Mutations in a helical minibinder against a bacterial YHS domain-containing protein

The starting design was a 72-residue minibinder of three helices, with helices 1 and 3 lying against a bacterial YHS domain-containing protein. All structures and outcomes here were computed, so every statement about binding reflects a prediction and none a measurement.

Target sequence, possibly one domain of the full protein: MRKVFLTILMFSTVFTFAASKQLLNLDRSGLAIQGYDPVAFFMDQRPVQGNEMFQSNYNGAKYYFVSMEHKAAFDKDPAKYEPQFGGYCAYGVSRGNRAPVKIEAWQIVNGRLLMQYDLDIKNNFNKDQQGSLNKADQNWPGLVDKYGK

Starting binder sequence: EDEDEEADEEFDRLFERVVELVEELDAEATEEGVEELLELRREIAEKFDEADDRVQFVAAVIEAAFRRIRER

This is the structural model for those sequences.
């Protein structure tokens, strides 16, 4: 009886990790969203200041949380809670700008945490919310390519 | 290429000053600060195309700041 050895030719693909560029609105310590808890916007529907005792790093940004429970939720699915557009103003990105944000001008749209420059700019975004979000999504890769690190 | 980069850098400098000045005026409105914000608006309109989306965003920021000053 001839044994047929099926030689599986394993192509060794060299995975070169190209450092993916990031464009992030961080303070000088690398802290995102001014230390507010990203999970609290989803679970508590309000801004909640986190603290340094409960923190994680994700995609080059540092995040604070109000509790170990919120930290654990973030660590399970950080992409779910991550502020969109690097934590820059979503309306600014829809217009090709990187703008700072005020935490009070937060909103969740289609499960996505968005930050805005202020309440007046948030109102402008919401005049055509889906259109503005679409433009921000179209513009974001180019902003990352140009300004990212 | 170099002209586009220089124009983008100039826009970014002007925008950064607008943001800084708006924060100052939100904290304390002064006649000098309002006059500077008006000058920045005029300078941006002279140097850049009003149809540019970036210019429209800055215009929205400035308009909102003036509204807040009037409401105080």
């Amino acid at each position: 009886m001839r044994k047929v050895f099926l030689t599986i030719l394993m192509f060794s693909t060299v995975f070169t990790f190209a450092a993916s560029k990031q464009l992030l609105n961080l303070d000088r310590s690398g802290l995102a969203i001014q230390g507010y808890d990203p999970v609290a916007f989803f679970m508590d529907q309000r801004p909640v200041q986190g603290n340094e005792m409960f923190q994680s790093n994700y995609n080059g940004a540092k995040y604070y949380f109000v509790s170990m429970e919120h930290k654990a939720a973030f660590d399970k699915d950080p992409a779910k809670y991550e502020p969109q557009f690097g934590g820059y103003c979503a309306y600014g990105v829809s217009r090709g700008n990187r703008a700072p944000v005020k935490i009070e001008a937060w909103q969740i749209v289609n499960g996505r945490l968005l930050m805005q420059y202020d309440l007046d700019i948030k109102n402008n975004f919401n005049k055509d919310q889906q259109g503005s979000l679409n433009k921000a999504d179209q513009n974001w890769p180019g902003l990352v390519d140009k300004y990212g690190k | 290429e170099d002209e586009d980069e220089e124009a983008d850098e100039e826009f970014d400098r002007l925008f950064e000053r607008v943001v800084e000045l708006v924060e100052e005026l939100d904290a304390e409105a002064t006649e000098e600060g309002v006059e500077e914000l008006l000058e920045l608006r005029r300078e941006i309109a002279e140097k850049f195309d009003e149809a540019d989306d970036r210019v429209q965003f800055v215009a929205a920021v400035i308009e909102a700041a003036f509204r807040r000053i009037r409401e105080r």

On binder helix 3, F57 sat among target C89, Y91, G92, R95, N97, A99 and I121, and binder R54 made backbone hydrogen bonds with target R95 and N97. Further along, binder V61 rested on target Y117 and I121, while binder R67 and R68 faced an acidic patch formed by target D118 and D120. On binder helix 1, F15 and V19 covered target A99, P100 and Y117, flanked by polar contacts with target K146, Y147 and K102. Each variant below was made by mutating the current lead, the best binder up to that point, and was compared with it.

Variant 1. D to E at position 53, with V to M at position 61, came out level with the starting design in the prediction. The longer acid kept the salt bridges to target R95 and K135. Binder M61 still lay against target Y117 but no longer against I121. Elsewhere, binder D12 gained a salt bridge to target R98, while binder Q56 lost its hydrogen bond to target R95. Gains and losses may have balanced, and neither mutation was kept.

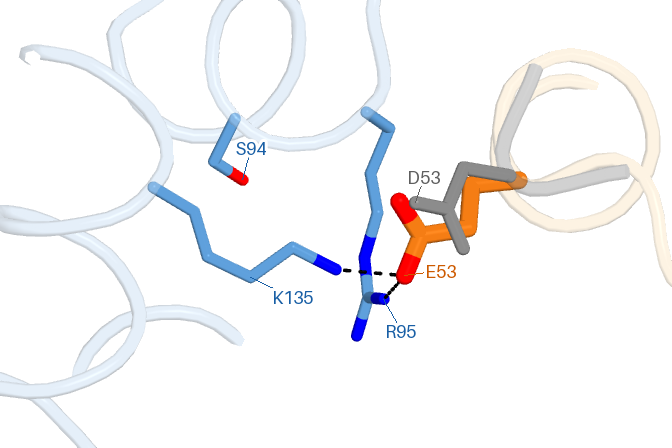
D to E at position 53 near target S94, R95 and K135, with the old side chain in gray, the new one in orange and target residues in blue. Only one of the repeated predictions is pictured each time, with dashes for its possible hydrogen bonds; only those that persist from model to model count as bonds in the text.

Variant 2. V to A at position 19 and V to L at position 22 together came out behind in the prediction. Binder V19 had covered target P100 and Y117, whereas alanine only grazed Y117. The larger binder L22 did settle against that tyrosine, but apparently could not make up for the thinner packing one turn away. The starting design remained the current lead.

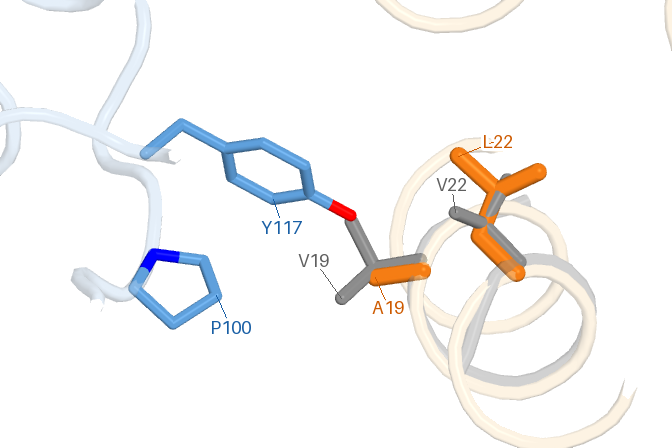
V to A at position 19 and V to L at position 22, with target P100 and Y117.

Variant 3. With D to L at position 12, the design fell behind in the prediction. Leucine lay against target Y147, where aspartate had made a hydrogen bond. A hydrocarbon side chain cannot partner a tyrosine hydroxyl, which suggests that the polar interaction was worth more here than added packing. The mutation was dropped.

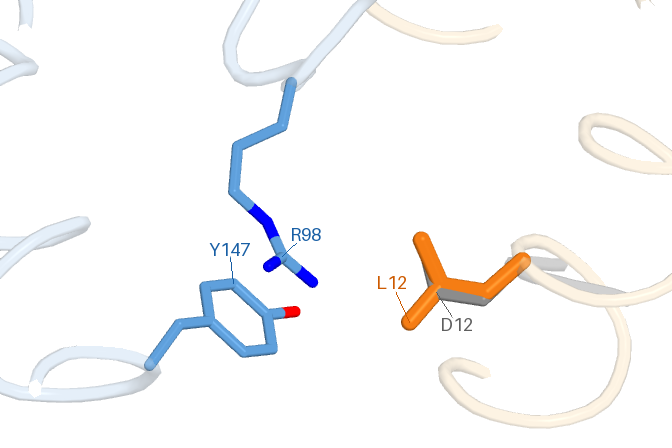
D to L at position 12, with target R98 and Y147.

Variant 4. D to P at position 53, with A to L at position 60, came out ahead in the prediction. Proline stayed against target R95 but gave up the salt bridges to target R95 and K135. Binder A60 had scarcely reached target I121 and N124, and leucine extended far enough to pack against I121. The added hydrophobic contact may have helped, as may a rigid proline near the start of helix 3, but neither mutation was tested alone. This variant became the current lead.

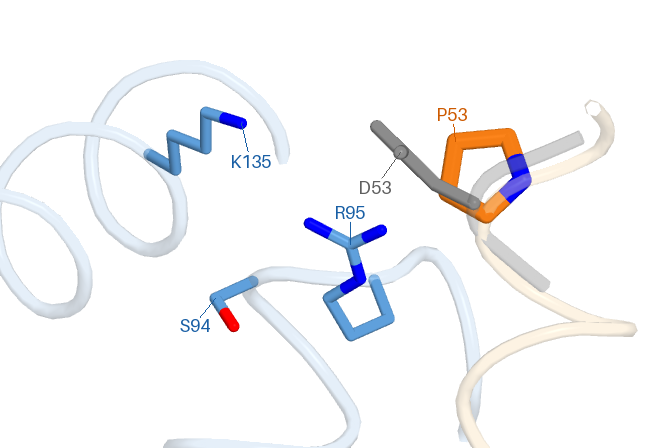
D to P at position 53, with target S94, R95 and K135.

Variant 5. D to N at position 12 moved the design ahead in the prediction. In the current lead, binder D12 only brushed target R98 and Y147, and asparagine restored the hydrogen bond to Y147. Its neutral amide is about the size of the acid and can both donate and accept hydrogen bonds. Together with the leucine result, this suggests that the tyrosine was best served by a polar partner. The mutation was carried forward.

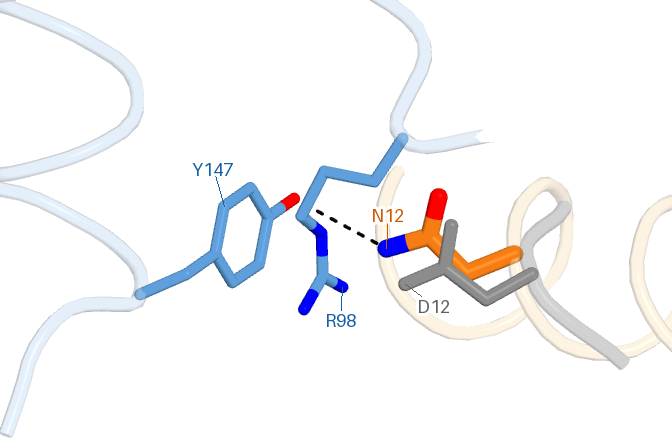
D to N at position 12, with target R98 and Y147.

Variant 6. Combining D to W at position 26 with F to I at position 57 left the design far behind in the prediction. The binder could no longer be placed reliably, so there were no new contacts to interpret. Binder D26 had made only slight contact with target K102, whereas binder F57 had filled the site lined by target Y91, G92, A99, I121 and their neighbours. Replacing that flat ring with a smaller, branched side chain is the likelier cause, although the tryptophan cannot be ruled out. Both mutations were discarded.

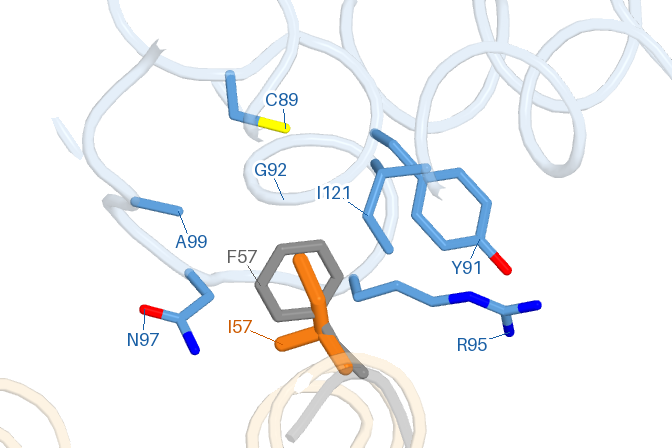
F to I at position 57, with target C89, Y91, G92, R95, N97, A99 and I121.

Variant 7. V to Y at position 61 came out behind in the prediction. Tyrosine kept the contact with target Y117 and also reached target P100, but the surrounding contacts shifted. Binder V19 left target Y117, and binder L60 left target I121. Binder R68 exchanged its salt bridge to target D120 for contact with Y117, ending up near the like charge of target K102. The large ring probably crowded its neighbours, and valine was retained.

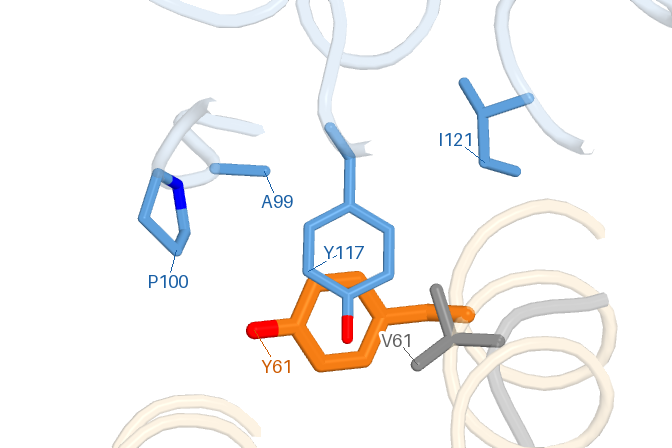
V to Y at position 61, with target A99, P100, Y117 and I121.

Variant 8. The variant with V to H at position 19 came out ahead in the prediction. Histidine covered target P100 and Y117 as valine had, and added a hydrogen bond to Y117. Binder F15 now reached target P100, binder E23 paired with target K102, and binder V61 took over from L60 against target I121, although F15 lost touch with target N97. A ring with polar nitrogens plausibly suits a site offering both a proline surface and a tyrosine hydroxyl. This variant became the current lead.

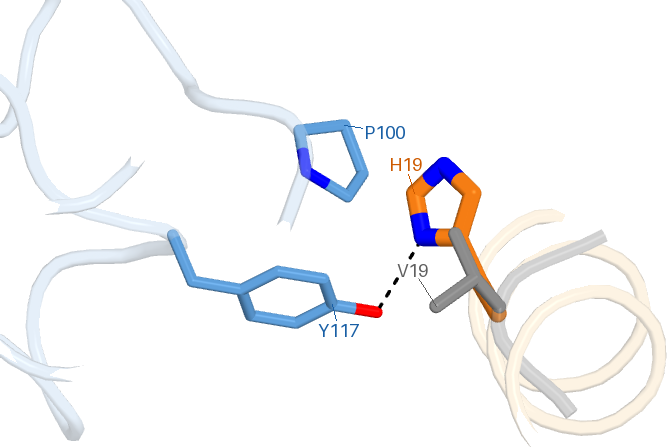
V to H at position 19, with target P100 and Y117.

Variant 9. R to L at position 54, with R to N at position 68, came out far behind in the prediction. Binder L54 still lay on target G96 and N97, but the backbone hydrogen bonds with target R95 and N97 were gone. Binder N68, short and uncharged, hardly reached target D120, where arginine had formed salt bridges with target D118 and D120. Helix 3 thus lost polar contacts near each end, and either loss could have driven the result. Both arginines stayed.

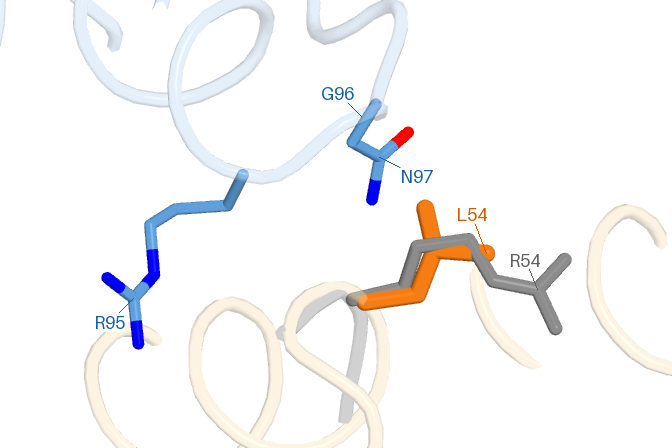
R to L at position 54, with target R95, G96 and N97.

Variant 10. F to R at position 57 put the design far behind in the prediction, and no dependable binding position was found. Phenylalanine had nestled against target C89, Y91, A99 and I121, close to target R95. Arginine would bring a positive charge into this largely nonpolar site beside another positive charge. The single mutation supports the inference from variant 6 that the interface depended on the phenyl ring, which was retained.

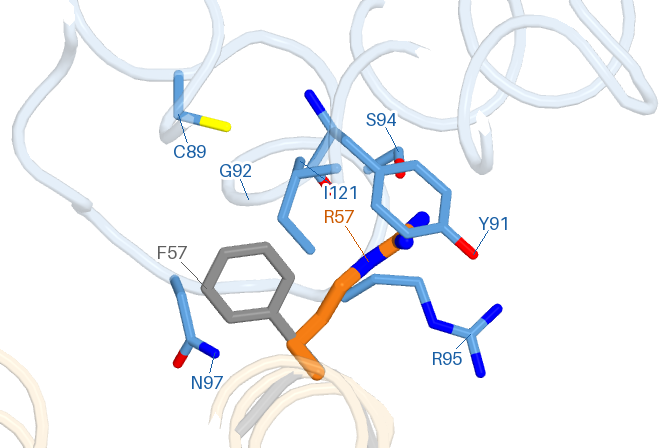
F to R at position 57, with the variant laid onto the earlier design's pose among target C89, Y91, G92, S94, R95, N97 and I121.

Variant 11. H to L at position 19 and V to T at position 22 came out behind as a pair in the prediction. Leucine preserved the packing against target P100 and Y117 but could not hydrogen bond, while binder T22 formed its own hydrogen bond to Y117. Binder F15 slid from target A99 and P100 toward N97. Supplying the bond from another position apparently did not reproduce the arrangement around histidine, and the current lead was unchanged.

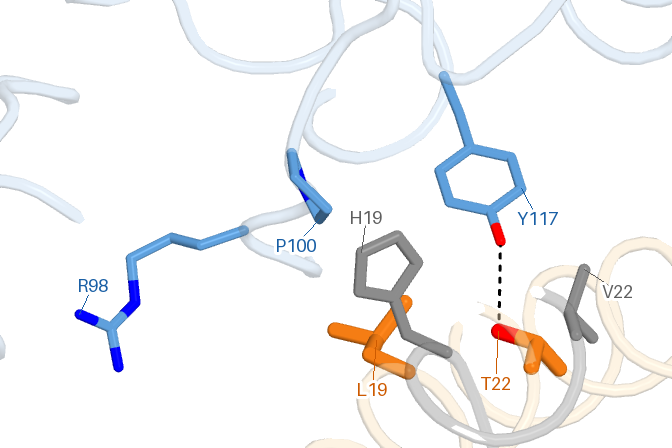
H to L at position 19 and V to T at position 22, with target R98, P100 and Y117.

Variant 12. With F to S at position 11 and P to Y at position 53, the design came out behind in the prediction. Tyrosine rested on target R95, as proline had. Binder F11 had only skimmed target N97, and serine made no lasting contact. Further along helix 1, F15 lost its packing against target A99 and P100, and binder E23 lost its salt bridge to target K102. Binder F11 may have helped seat that helix, though removing the proline could also have mattered. Neither mutation was kept.

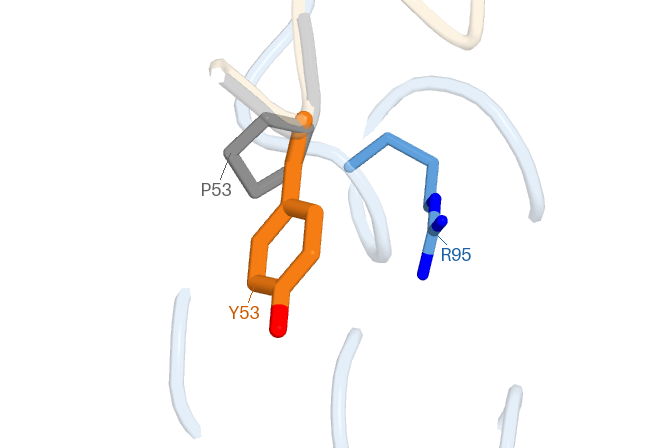
P to Y at position 53, with target R95.

Variant 13. E to Q at position 24, with I to A at position 69, finished about even with the current lead in the prediction. These positions, on helices 1 and 3 respectively, had no persistent contact with the target before or after, which fits the lack of effect. The mutations were not adopted.

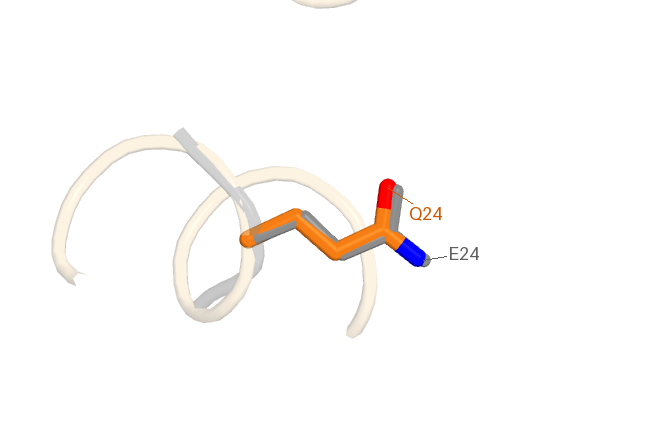
E to Q at position 24, with no target residue close enough to be drawn.

Variant 14. L to Q at position 38 came out level in the prediction. This residue lay on helix 2, and neither side chain engaged the target. The modelled interface tolerated a polar residue there without gaining from it, so leucine stayed.

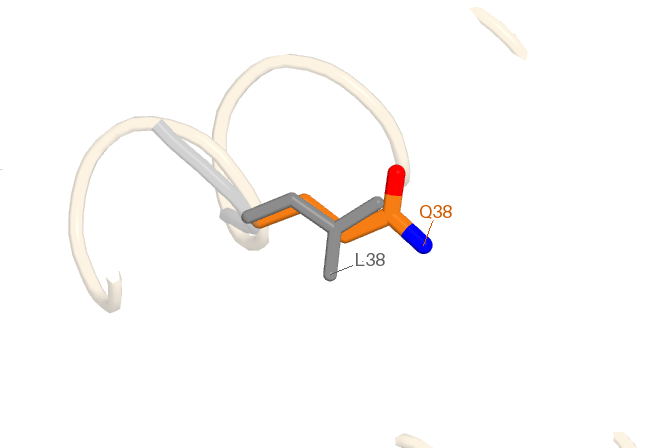
L to Q at position 38, with no target residue near enough to show.

Variant 15. F to D at position 11 came out far behind in the prediction. The direct loss was only a glancing contact with target N97, too little to explain the result. However, binder N12 lost its hydrogen bond to target Y147 and binder F15 left target A99 and P100. New contacts, including a salt bridge from binder E16 to target R98, did not compensate. Both variants that replaced binder F11 displaced F15, suggesting that the ring at position 11 supported the binding face of helix 1. Phenylalanine was retained.

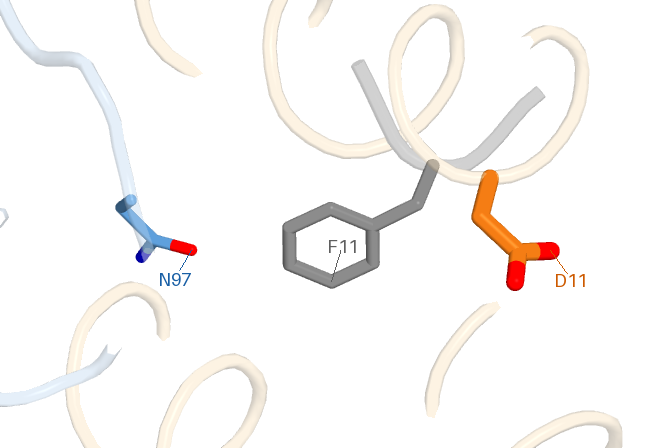
F to D at position 11, with target N97.

Variant 16. L to V at position 21 and A to E at position 51 left the design roughly level in the prediction. Position 21 lay on helix 1 and position 51 in a loop, and neither held a contact with the target in either form. The current lead stood.

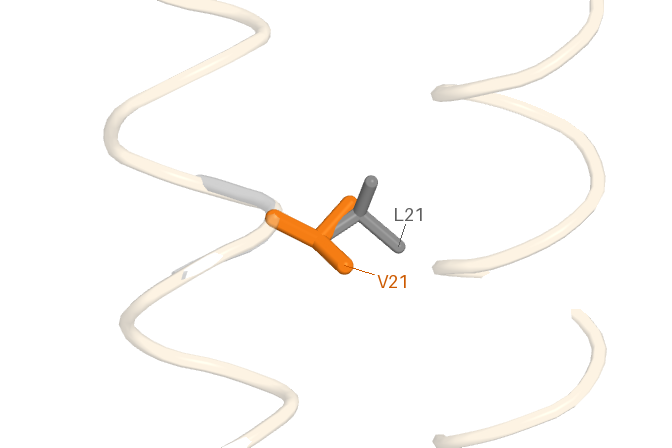
L to V at position 21, with no target residue close enough to be drawn.

The best design overall was variant 8, which came out far ahead of the starting design in the prediction and had a confidently modelled interface. It carried D to N at position 12, V to H at position 19, D to P at position 53 and A to L at position 60.

Final binder sequence: EDEDEEADEEFNRLFERVHELVEELDAEATEEGVEELLELRREIAEKFDEADPRVQFVALVIEAAFRRIRER

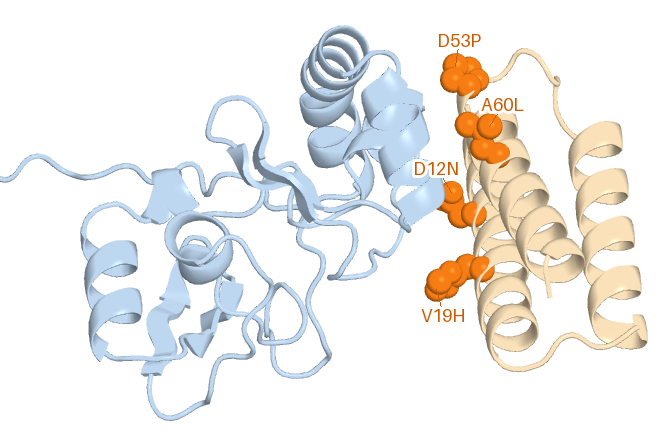
The whole final complex, with the target in pale blue, the binder in pale orange and the side chains that differ from the start as orange spheres.

Against this target, the predictions favored a binder with phenylalanine at position 57, filling the site around target Y91, G92, A99 and I121. On the same helix they favored R54, with its backbone bonds to target R95 and N97, and R68, which joined binder R67 at the acidic patch of target D118 and D120. Binder R54 and R68 were only replaced together. Binder P53 and L60 were likewise favored as a pair, with the leucine ending up against target Y91 and N124, and a compact valine suited position 61.

On binder helix 1, the predictions favored neutral hydrogen-bonding partners for the target's tyrosines: asparagine at position 12 for Y147, and histidine at position 19 for Y117, where it also packed against target P100. The best design also had binder F15 on target A99 and P100, apparently supported by binder F11, and acids at positions 8, 23 and 26 facing target K146 and K102. The predictions disfavored removing the ring at position 57 or 11, leucine at position 12, and a bulky tyrosine at position 61. Mutations confined to positions with no target contact brought no predicted gain.